Substitutions in a minibinder against a Nonlabens DUF1573 domain-containing protein

The target was a DUF1573 domain-containing protein from Nonlabens, possibly represented here by a single domain.

Target sequence: MKPILILISTLFIGYSSLAQTAEMTSIEFENKVIDYGSIKKGEDGKRTFVFTNTGNAPFVVSDIFSSCTCDVISKPEMPIAPGEKGKIVVTYDTKKLGPIVKTLTVKGNIPQGIIPLKLKGVVVE

Starting binder sequence: DEEEEHNRKFVSIVKQQALLYLRQGNPDEAIDYVKEMIEEAIQDGNPRLAKKLIILLIEVRSLL

Co-folded model of the target and the binder:
Amino acid sequence: MKPILILISTLFIGYSSLAQTAEMTSIEFENKVIDYGSIKKGEDGKRTFVFTNTGNAPFVVSDIFSSCTCDVISKPEMPIAPGEKGKIVVTYDTKKLGPIVKTLTVKGNIPQGIIPLKLKGVVVE
Amino acid sequence: DEEEEHNRKFVSIVKQQALLYLRQGNPDEAIDYVKEMIEEAIQDGNPRLAKKLIILLIEVRSLL
């Protein structure tokens, strides 16, 4: 009971700081570019970007955008604690042939404002 | 129209990032970023978004 209450209070204090003057953190992606290579039409386009919160404040993904509404993006629902890993899951629509050139824009409490993630490759027959 | 709302939100995000590049003293990065987003919109077959981003590129250049 007491240790749990202390942990909750600590998280609440950190959260309040983000609400007032967003406390910035730092994240590092294992890879910012995922290359599908040559992927056949209709094959599974689901890929995962993995990152680590290397800063000293919780990381909050406020939004993830792409230029196309056809992309499926899954983002963390909870803040990522310092030292913890997070995942961003994307599904590229492999039903259309041709080059894969897509930028996913990740917004959060980082000094850069956004981090661009890239999908590349080609969909073939 | 859900596509139009998505396009407006996307353009707003691209604009915010381009302006951040300008504030950091990186005007070439701002221009290149918006150009890259235009190319992606064209490849996605979204001429309405591409047109909005071309207008944004003109706006960003006017601030240099």

All structures and binding changes described here were computed for each variant, not measured.

Trial 1. The first substitution was isoleucine 13 to valine, in the binder's first helix, where isoleucine lay against Phe65 on a target strand. The predicted effect was neutral, and the starting design remained the running best. Val13 still reached Phe65, suggesting that a shorter branched side chain sufficed.

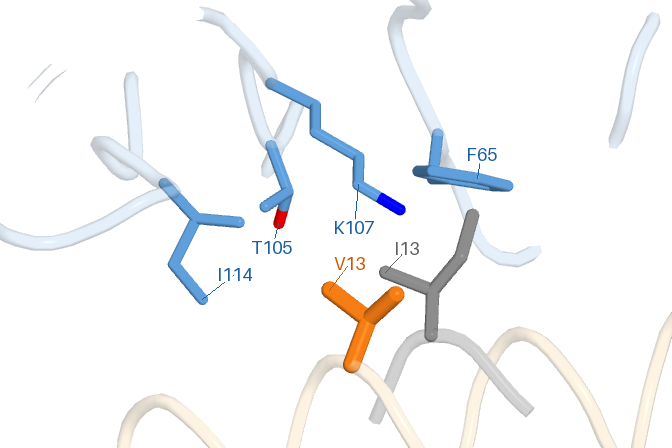
Isoleucine 13 to valine near target Phe65 and Thr105, with the old side chain in gray, the new one in orange and target residues in blue. In every panel, a dashed line is a polar contact in that particular model; only those that persist from model to model count as bonds in the text.

Trial 2. Helix 2 received glutamate 36 to aspartate and glutamate 40 to lysine. Glu36 had formed a salt bridge with target Lys118, while Glu40 lay against target Lys102 and hydrogen-bonded to the side chain and backbone of Thr103. The variant was a poorer predicted binder and was dropped. It could not be placed reliably on the target. A shorter acid and a positive charge beside Lys102 were both plausible causes.

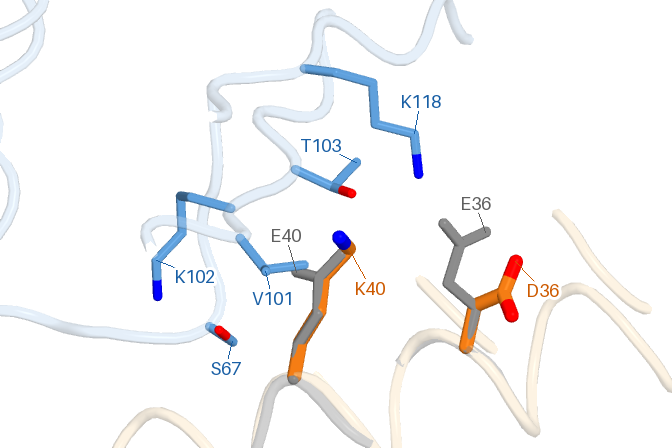
Glutamate 36 to aspartate and glutamate 40 to lysine, laid onto the earlier pose, near target Lys102, Thr103 and Lys118.

Trial 3. Histidine 6 to asparagine, in helix 1, was paired with glutamate 40 to tyrosine. His6 had hydrogen-bonded to the backbone of target Ser66 and touched Ser67 and Thr69 in the same loop; Glu40 held target Lys102 and Thr103. The predicted effect was negative, and neither was kept. The binding geometry was again uncertain. Loss of Glu40, common to both unplaced variants, was a possible cause.

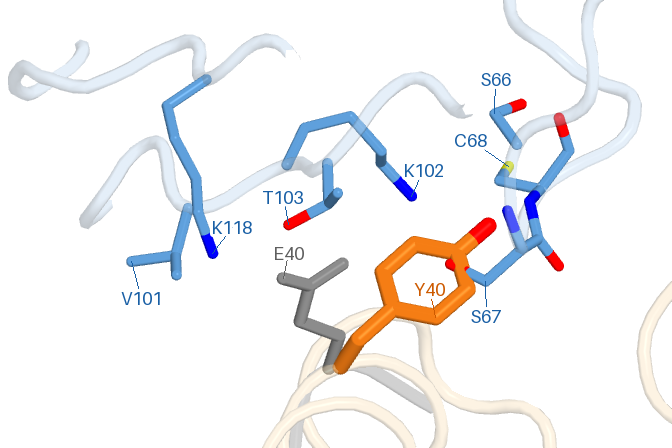
Glutamate 40 to tyrosine, laid onto the earlier pose, near target Ser67, Lys102 and Thr103.

Trial 4. Lysine 9 to tyrosine, in helix 1, accompanied glutamate 36 to leucine. Lys9 had rested on target Phe65, and Glu36 paired with target Lys118. Predicted binding was essentially unchanged, and the running best stood. Tyr9 kept the Phe65 contact and binder Phe10 gained one, while Leu36 only grazed target Val101, Thr103 and Lys118. The salt bridge may have been dispensable, or its loss offset.

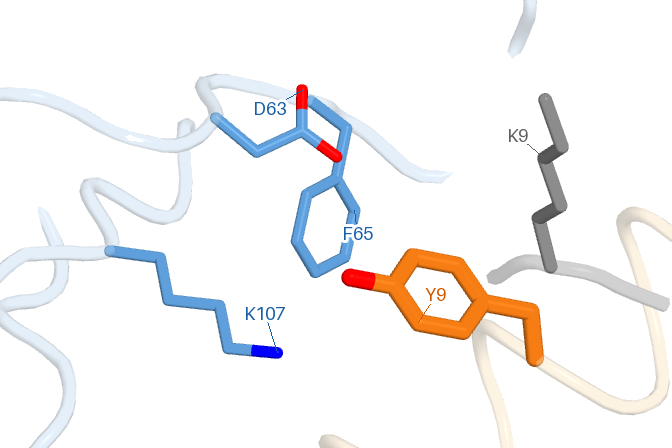
Lysine 9 to tyrosine near target Asp63 and Phe65.

Trial 5. Glutamine 17 to methionine altered a helix 1 residue that touched target Ile114. This gave a better predicted binder, which became the running best. Met17 reached both Ile114 and Pro116, and binder Gln16 now also met Ile114. A flexible nonpolar chain probably suited this hydrophobic stretch of strand better than an amide.

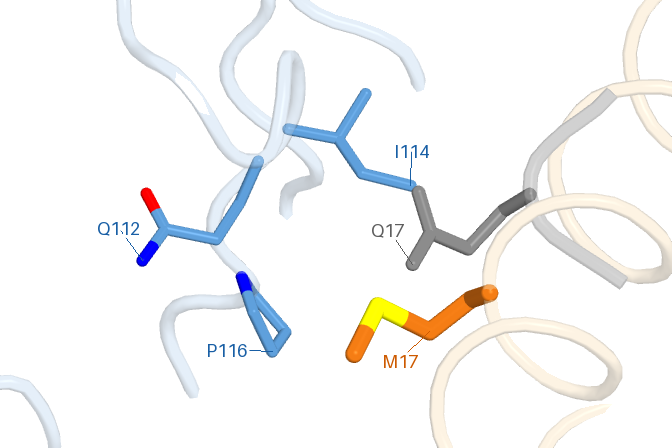
Glutamine 17 to methionine near target Ile114 and Pro116.

Trial 6. Tyrosine 21 to methionine, in helix 1, was combined with aspartate 44 to asparagine, in helix 2. Tyr21 had brushed target Pro116; Asp44 hydrogen-bonded to target Ser67, touched Cys68 and formed a salt bridge with Lys102. The pair had a negative predicted effect and was discarded. Met21 made no lasting contact. Asn44 hydrogen-bonded to Ser67 and Lys102, and binder Glu40 gained Ser67, but these bonds may not have replaced the lost charge pair.

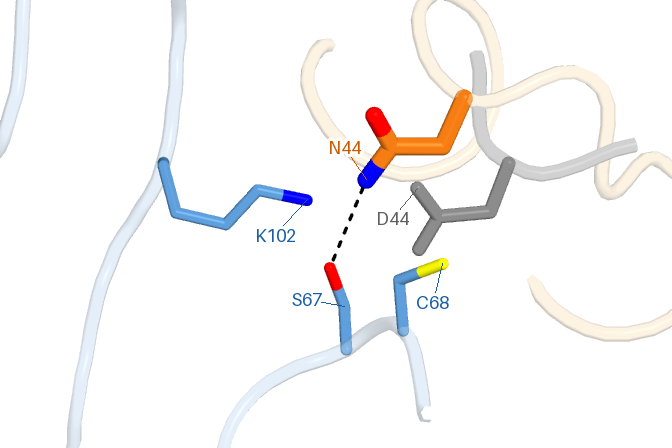
Aspartate 44 to asparagine near target Ser67, Cys68 and Lys102.

Trial 7. Helix 1 received lysine 9 to tyrosine and glutamine 16 to valine. In the running best, Lys9 touched target Phe65 and formed a salt bridge with Asp63, while Gln16 lay on target Ile114. The result, a poorer predicted binder, was not retained. Tyr9 kept only Phe65, and Val16 appeared too short to reach the target. Either loss could have contributed.

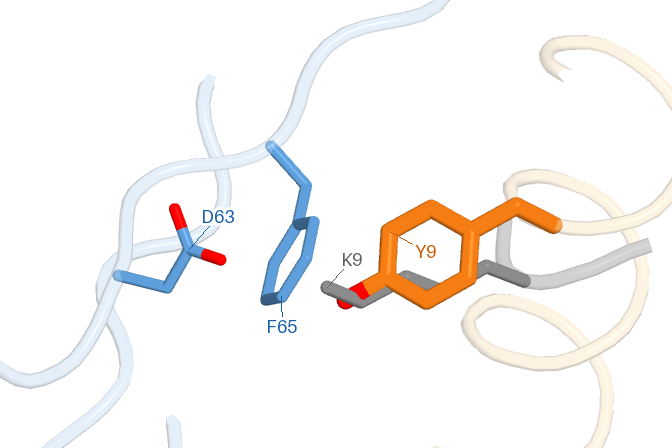
Lysine 9 to tyrosine near target Asp63 and Phe65.

Trial 8. Isoleucine 13 to valine was tried with glutamate 39 to tyrosine, in helix 2. Ile13 had contacted target Phe65 and Thr105, whereas Glu39 had no consistent partner. The predicted effect was strongly positive, and both entered the running best. Val13 kept its contacts and Tyr39 lay against target Val101, although binder Lys9 left Phe65. Since Val13 alone had been neutral in trial 1, the new aromatic contact was the likelier cause, but Tyr39 was never tested alone.

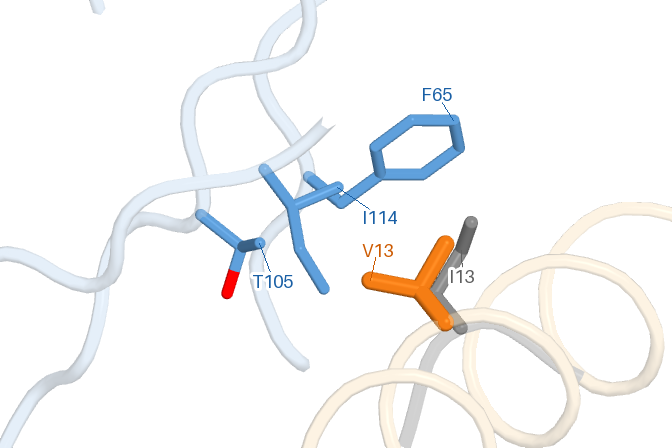
Isoleucine 13 to valine near target Phe65, Thr105 and Ile114.

Trial 9. Leucine 49 to serine changed a helix 3 residue that rested on target Ser67. The variant was a much poorer predicted binder and was set aside. Ser49 lost that contact and binder Gln16 left target Ile114, though Lys9 regained target Phe65. Leucine's bulk probably helped cover the target loop and may also have supported the binder's fold.

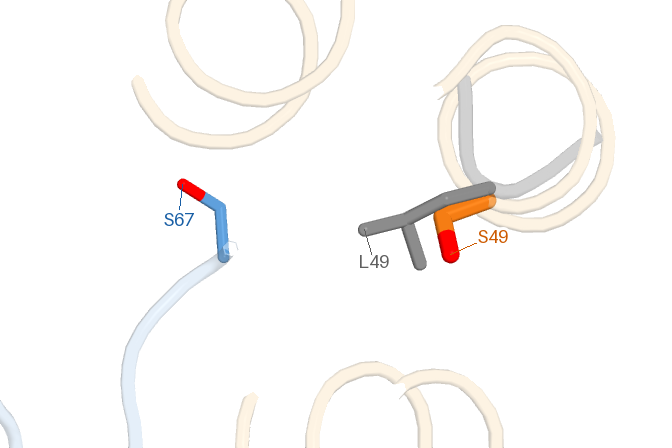
Leucine 49 to serine near target Ser67.

Trial 10. Leucine 20 to methionine, in helix 1, was paired with aspartate 44 to glutamine. Leu20 had touched target Gln112, and Asp44 engaged target Ser67, Cys68 and Lys102. A large negative predicted effect left the running best in place. Met20 only skimmed Gln112, and Gln44 hydrogen-bonded to Ser67 and Lys102 without a salt bridge. As in trial 6, neutralizing position 44 may have mattered, though it was not isolated.

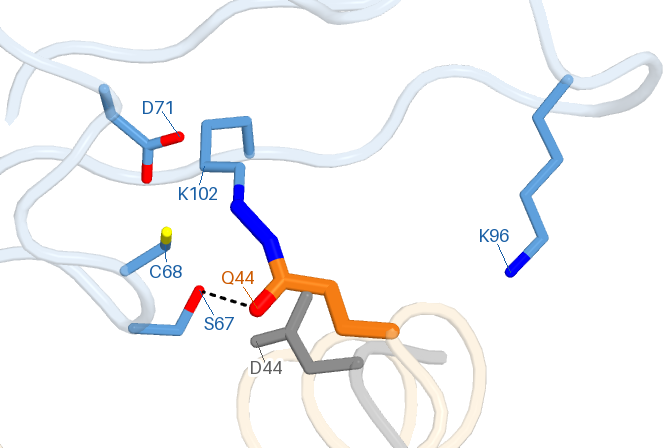
Aspartate 44 to glutamine near target Ser67, Cys68 and Lys102.

Trial 11. Tyrosine 21 to phenylalanine came with glutamine 43 to glutamate, in helix 2. Tyr21 had marginal contact with target Pro116, and Gln43 hydrogen-bonded to the backbone of target Pro99. This much poorer predicted binder was dropped. Phe21 had no stable partner, and Glu43 instead bonded through its own backbone to target Lys96. Glutamate cannot donate a side-chain hydrogen bond to a carbonyl, which may explain part of the decline.

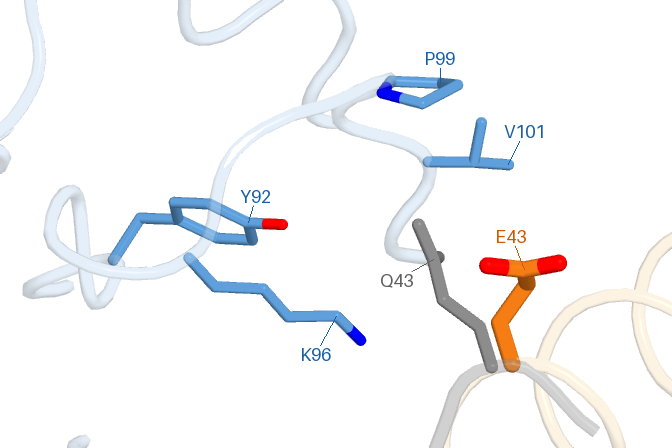
Glutamine 43 to glutamate near target Lys96 and Pro99.

Trial 12. Glutamine 43 to isoleucine was tested alone, at the residue bonded to the target's Pro99 backbone. Its predicted effect was negative, so Gln43 stayed. Ile43 made only a backbone hydrogen bond to target Lys96. Together with trial 11, this suggested a preference for a neutral polar side chain able to donate hydrogen bonds.

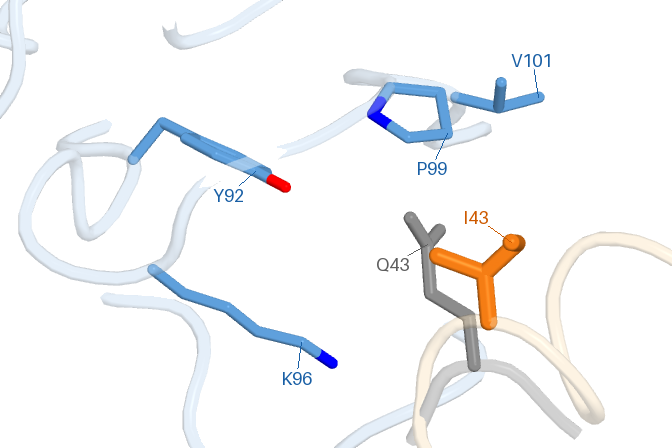
Glutamine 43 to isoleucine near target Lys96 and Pro99.

Trial 13. Helix 1 received histidine 6 to arginine and leucine 20 to lysine. His6 had hydrogen-bonded to the backbone of target Ser67 and touched Thr69; Leu20 lay on target Gln112. The variant proved a far poorer predicted binder and was discarded. Arg6 retained Thr69 but lost the hydrogen bond, and Lys20 scarcely reached Gln112. Long, charged side chains may have fitted poorly at either site.

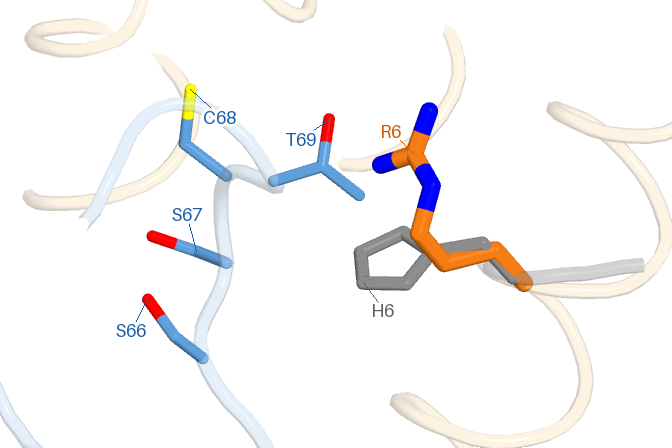
Histidine 6 to arginine near target Ser66, Ser67 and Thr69.

Trial 14. Histidine 6 to asparagine was made alone, at the residue contacting target Ser67 and Thr69. The predicted effect was positive, and the variant became the running best. Asn6 hydrogen-bonded to the backbone of target Ser66 and still touched Thr69. Binder Lys9, Tyr33 and Glu40 gained contacts with target Phe65, Pro116 and Ser67, respectively. The compact amide may have seated the binder more closely. The result also pointed to Tyr40 as the liability in trial 3, although the background differed.

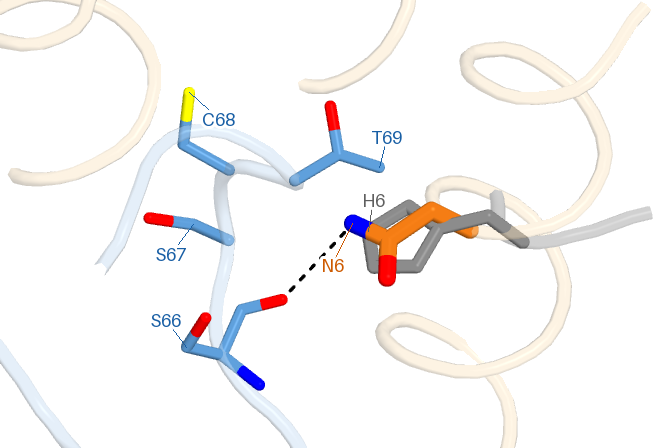
Histidine 6 to asparagine near target Ser66, Ser67 and Thr69.

Trial 15. Lysine 9 to isoleucine altered the helix 1 residue lying on target Phe65. The outcome was a much poorer predicted binder, and Lys9 was kept. Ile9 still touched Phe65, while binder Tyr33 lost target Pro116. These modest differences did not explain so large a decline.

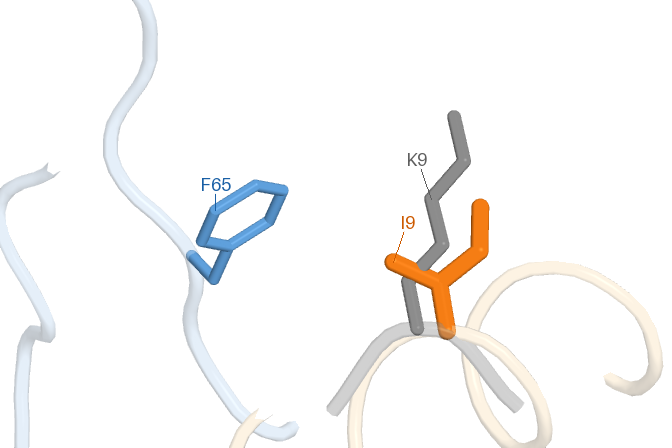
Lysine 9 to isoleucine near target Phe65.

Trial 16. Glutamate 3 to glutamine and leucine 20 to isoleucine were combined in helix 1. Glu3 had grazed target Thr69, and Leu20 by then rested on target Ile114. The variant was a better predicted binder, and both were carried forward. Gln3 hydrogen-bonded to the backbones of target Ser67 and Thr69 and to the Thr69 side chain, while binder Asn6 added a bond to the Ser67 backbone. Ile20 touched both target Gln112 and Ile114. The richer bonding, the broader packing or both could have been responsible.

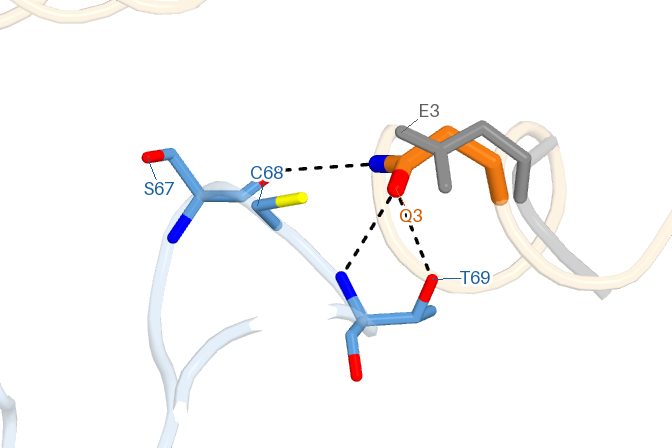
Glutamate 3 to glutamine near target Ser67, Cys68 and Thr69.

Trial 17. Isoleucine 42 to tyrosine changed a helix 2 residue with no regular target contact. The predicted effect was negligible, and the running best was retained. Tyr42 also stayed clear of the target, which probably explained the indifference.

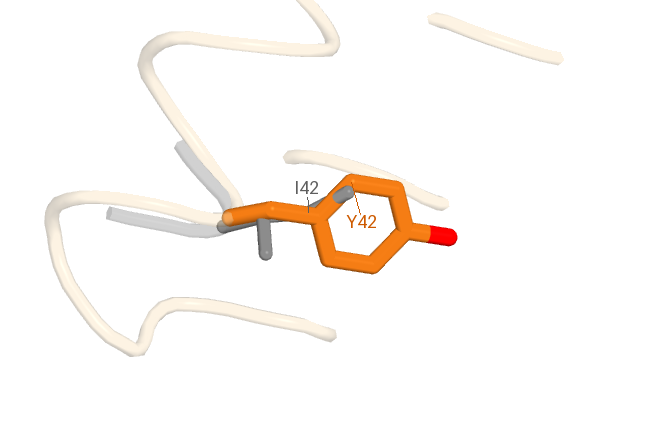
Isoleucine 42 to tyrosine, with no target residue close enough to be drawn.

Trial 18. Asparagine 6 to glutamate altered the residue that bonded to the backbones of target Ser66 and Ser67 and touched Thr69. The predicted effect was strongly negative, so Asn6 stayed. Glu6 made no persistent contact, and binder Gln3 lost its hydrogen bonds to the loop, although Gln43 regained target Pro99. A longer, charged side chain that cannot donate hydrogen bonds probably disrupted the local network.

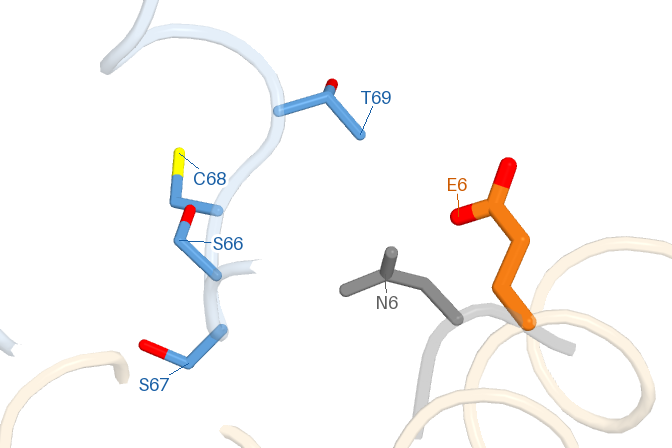
Asparagine 6 to glutamate near target Ser66, Ser67 and Thr69.

The best design overall came from trial 16. It carried Gln3, Asn6, Val13, Met17, Ile20 and Tyr39, and was a far better predicted binder than the starting design, with a confidently modelled interface.

Final binder sequence: DEQEENNRKFVSVVKQMALIYLRQGNPDEAIDYVKEMIYEAIQDGNPRLAKKLIILLIEVRSLL

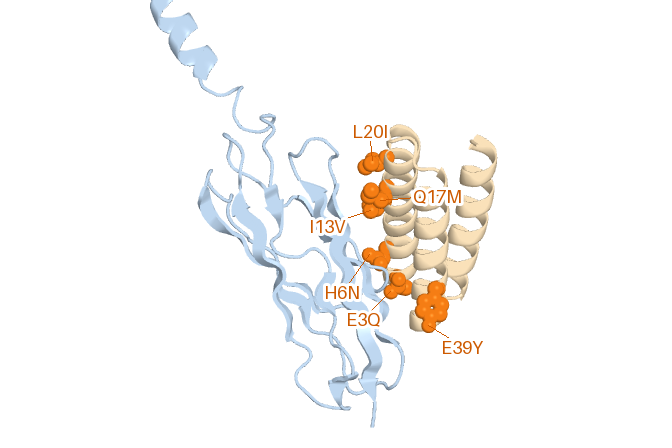
The final complex, with the target in pale blue, the binder in pale orange and side chains that differ from the start as orange spheres.

At the target loop from Ser66 to Thr69, the predictions favored neutral amides at binder positions 3 and 6, able to bond to the backbone, and a bulky leucine at 49. Binder Phe10 also covered this loop but was not varied. Along target Phe65, Thr105, Ile114 and Pro116, they favored nonpolar packing from valine or isoleucine at 13, methionine at 17 and isoleucine at 20, flanked by Lys9 and Gln16.

On helix 2, the predictions favored tyrosine at 39 over target Val101, glutamine at 43, and acids at 40 and 44 beside target Lys102 and Ser67, although the evidence for 39, 40 and 44 came only from paired substitutions. Glu36 paired with target Lys118 but appeared less critical. The predictions argued against glutamate at 6, isoleucine at 9 or 43 and serine at 49. Less certainly, they disfavored arginine at 6, lysine at 20, shortening Gln16 and removing the negative charge at 40 or 44.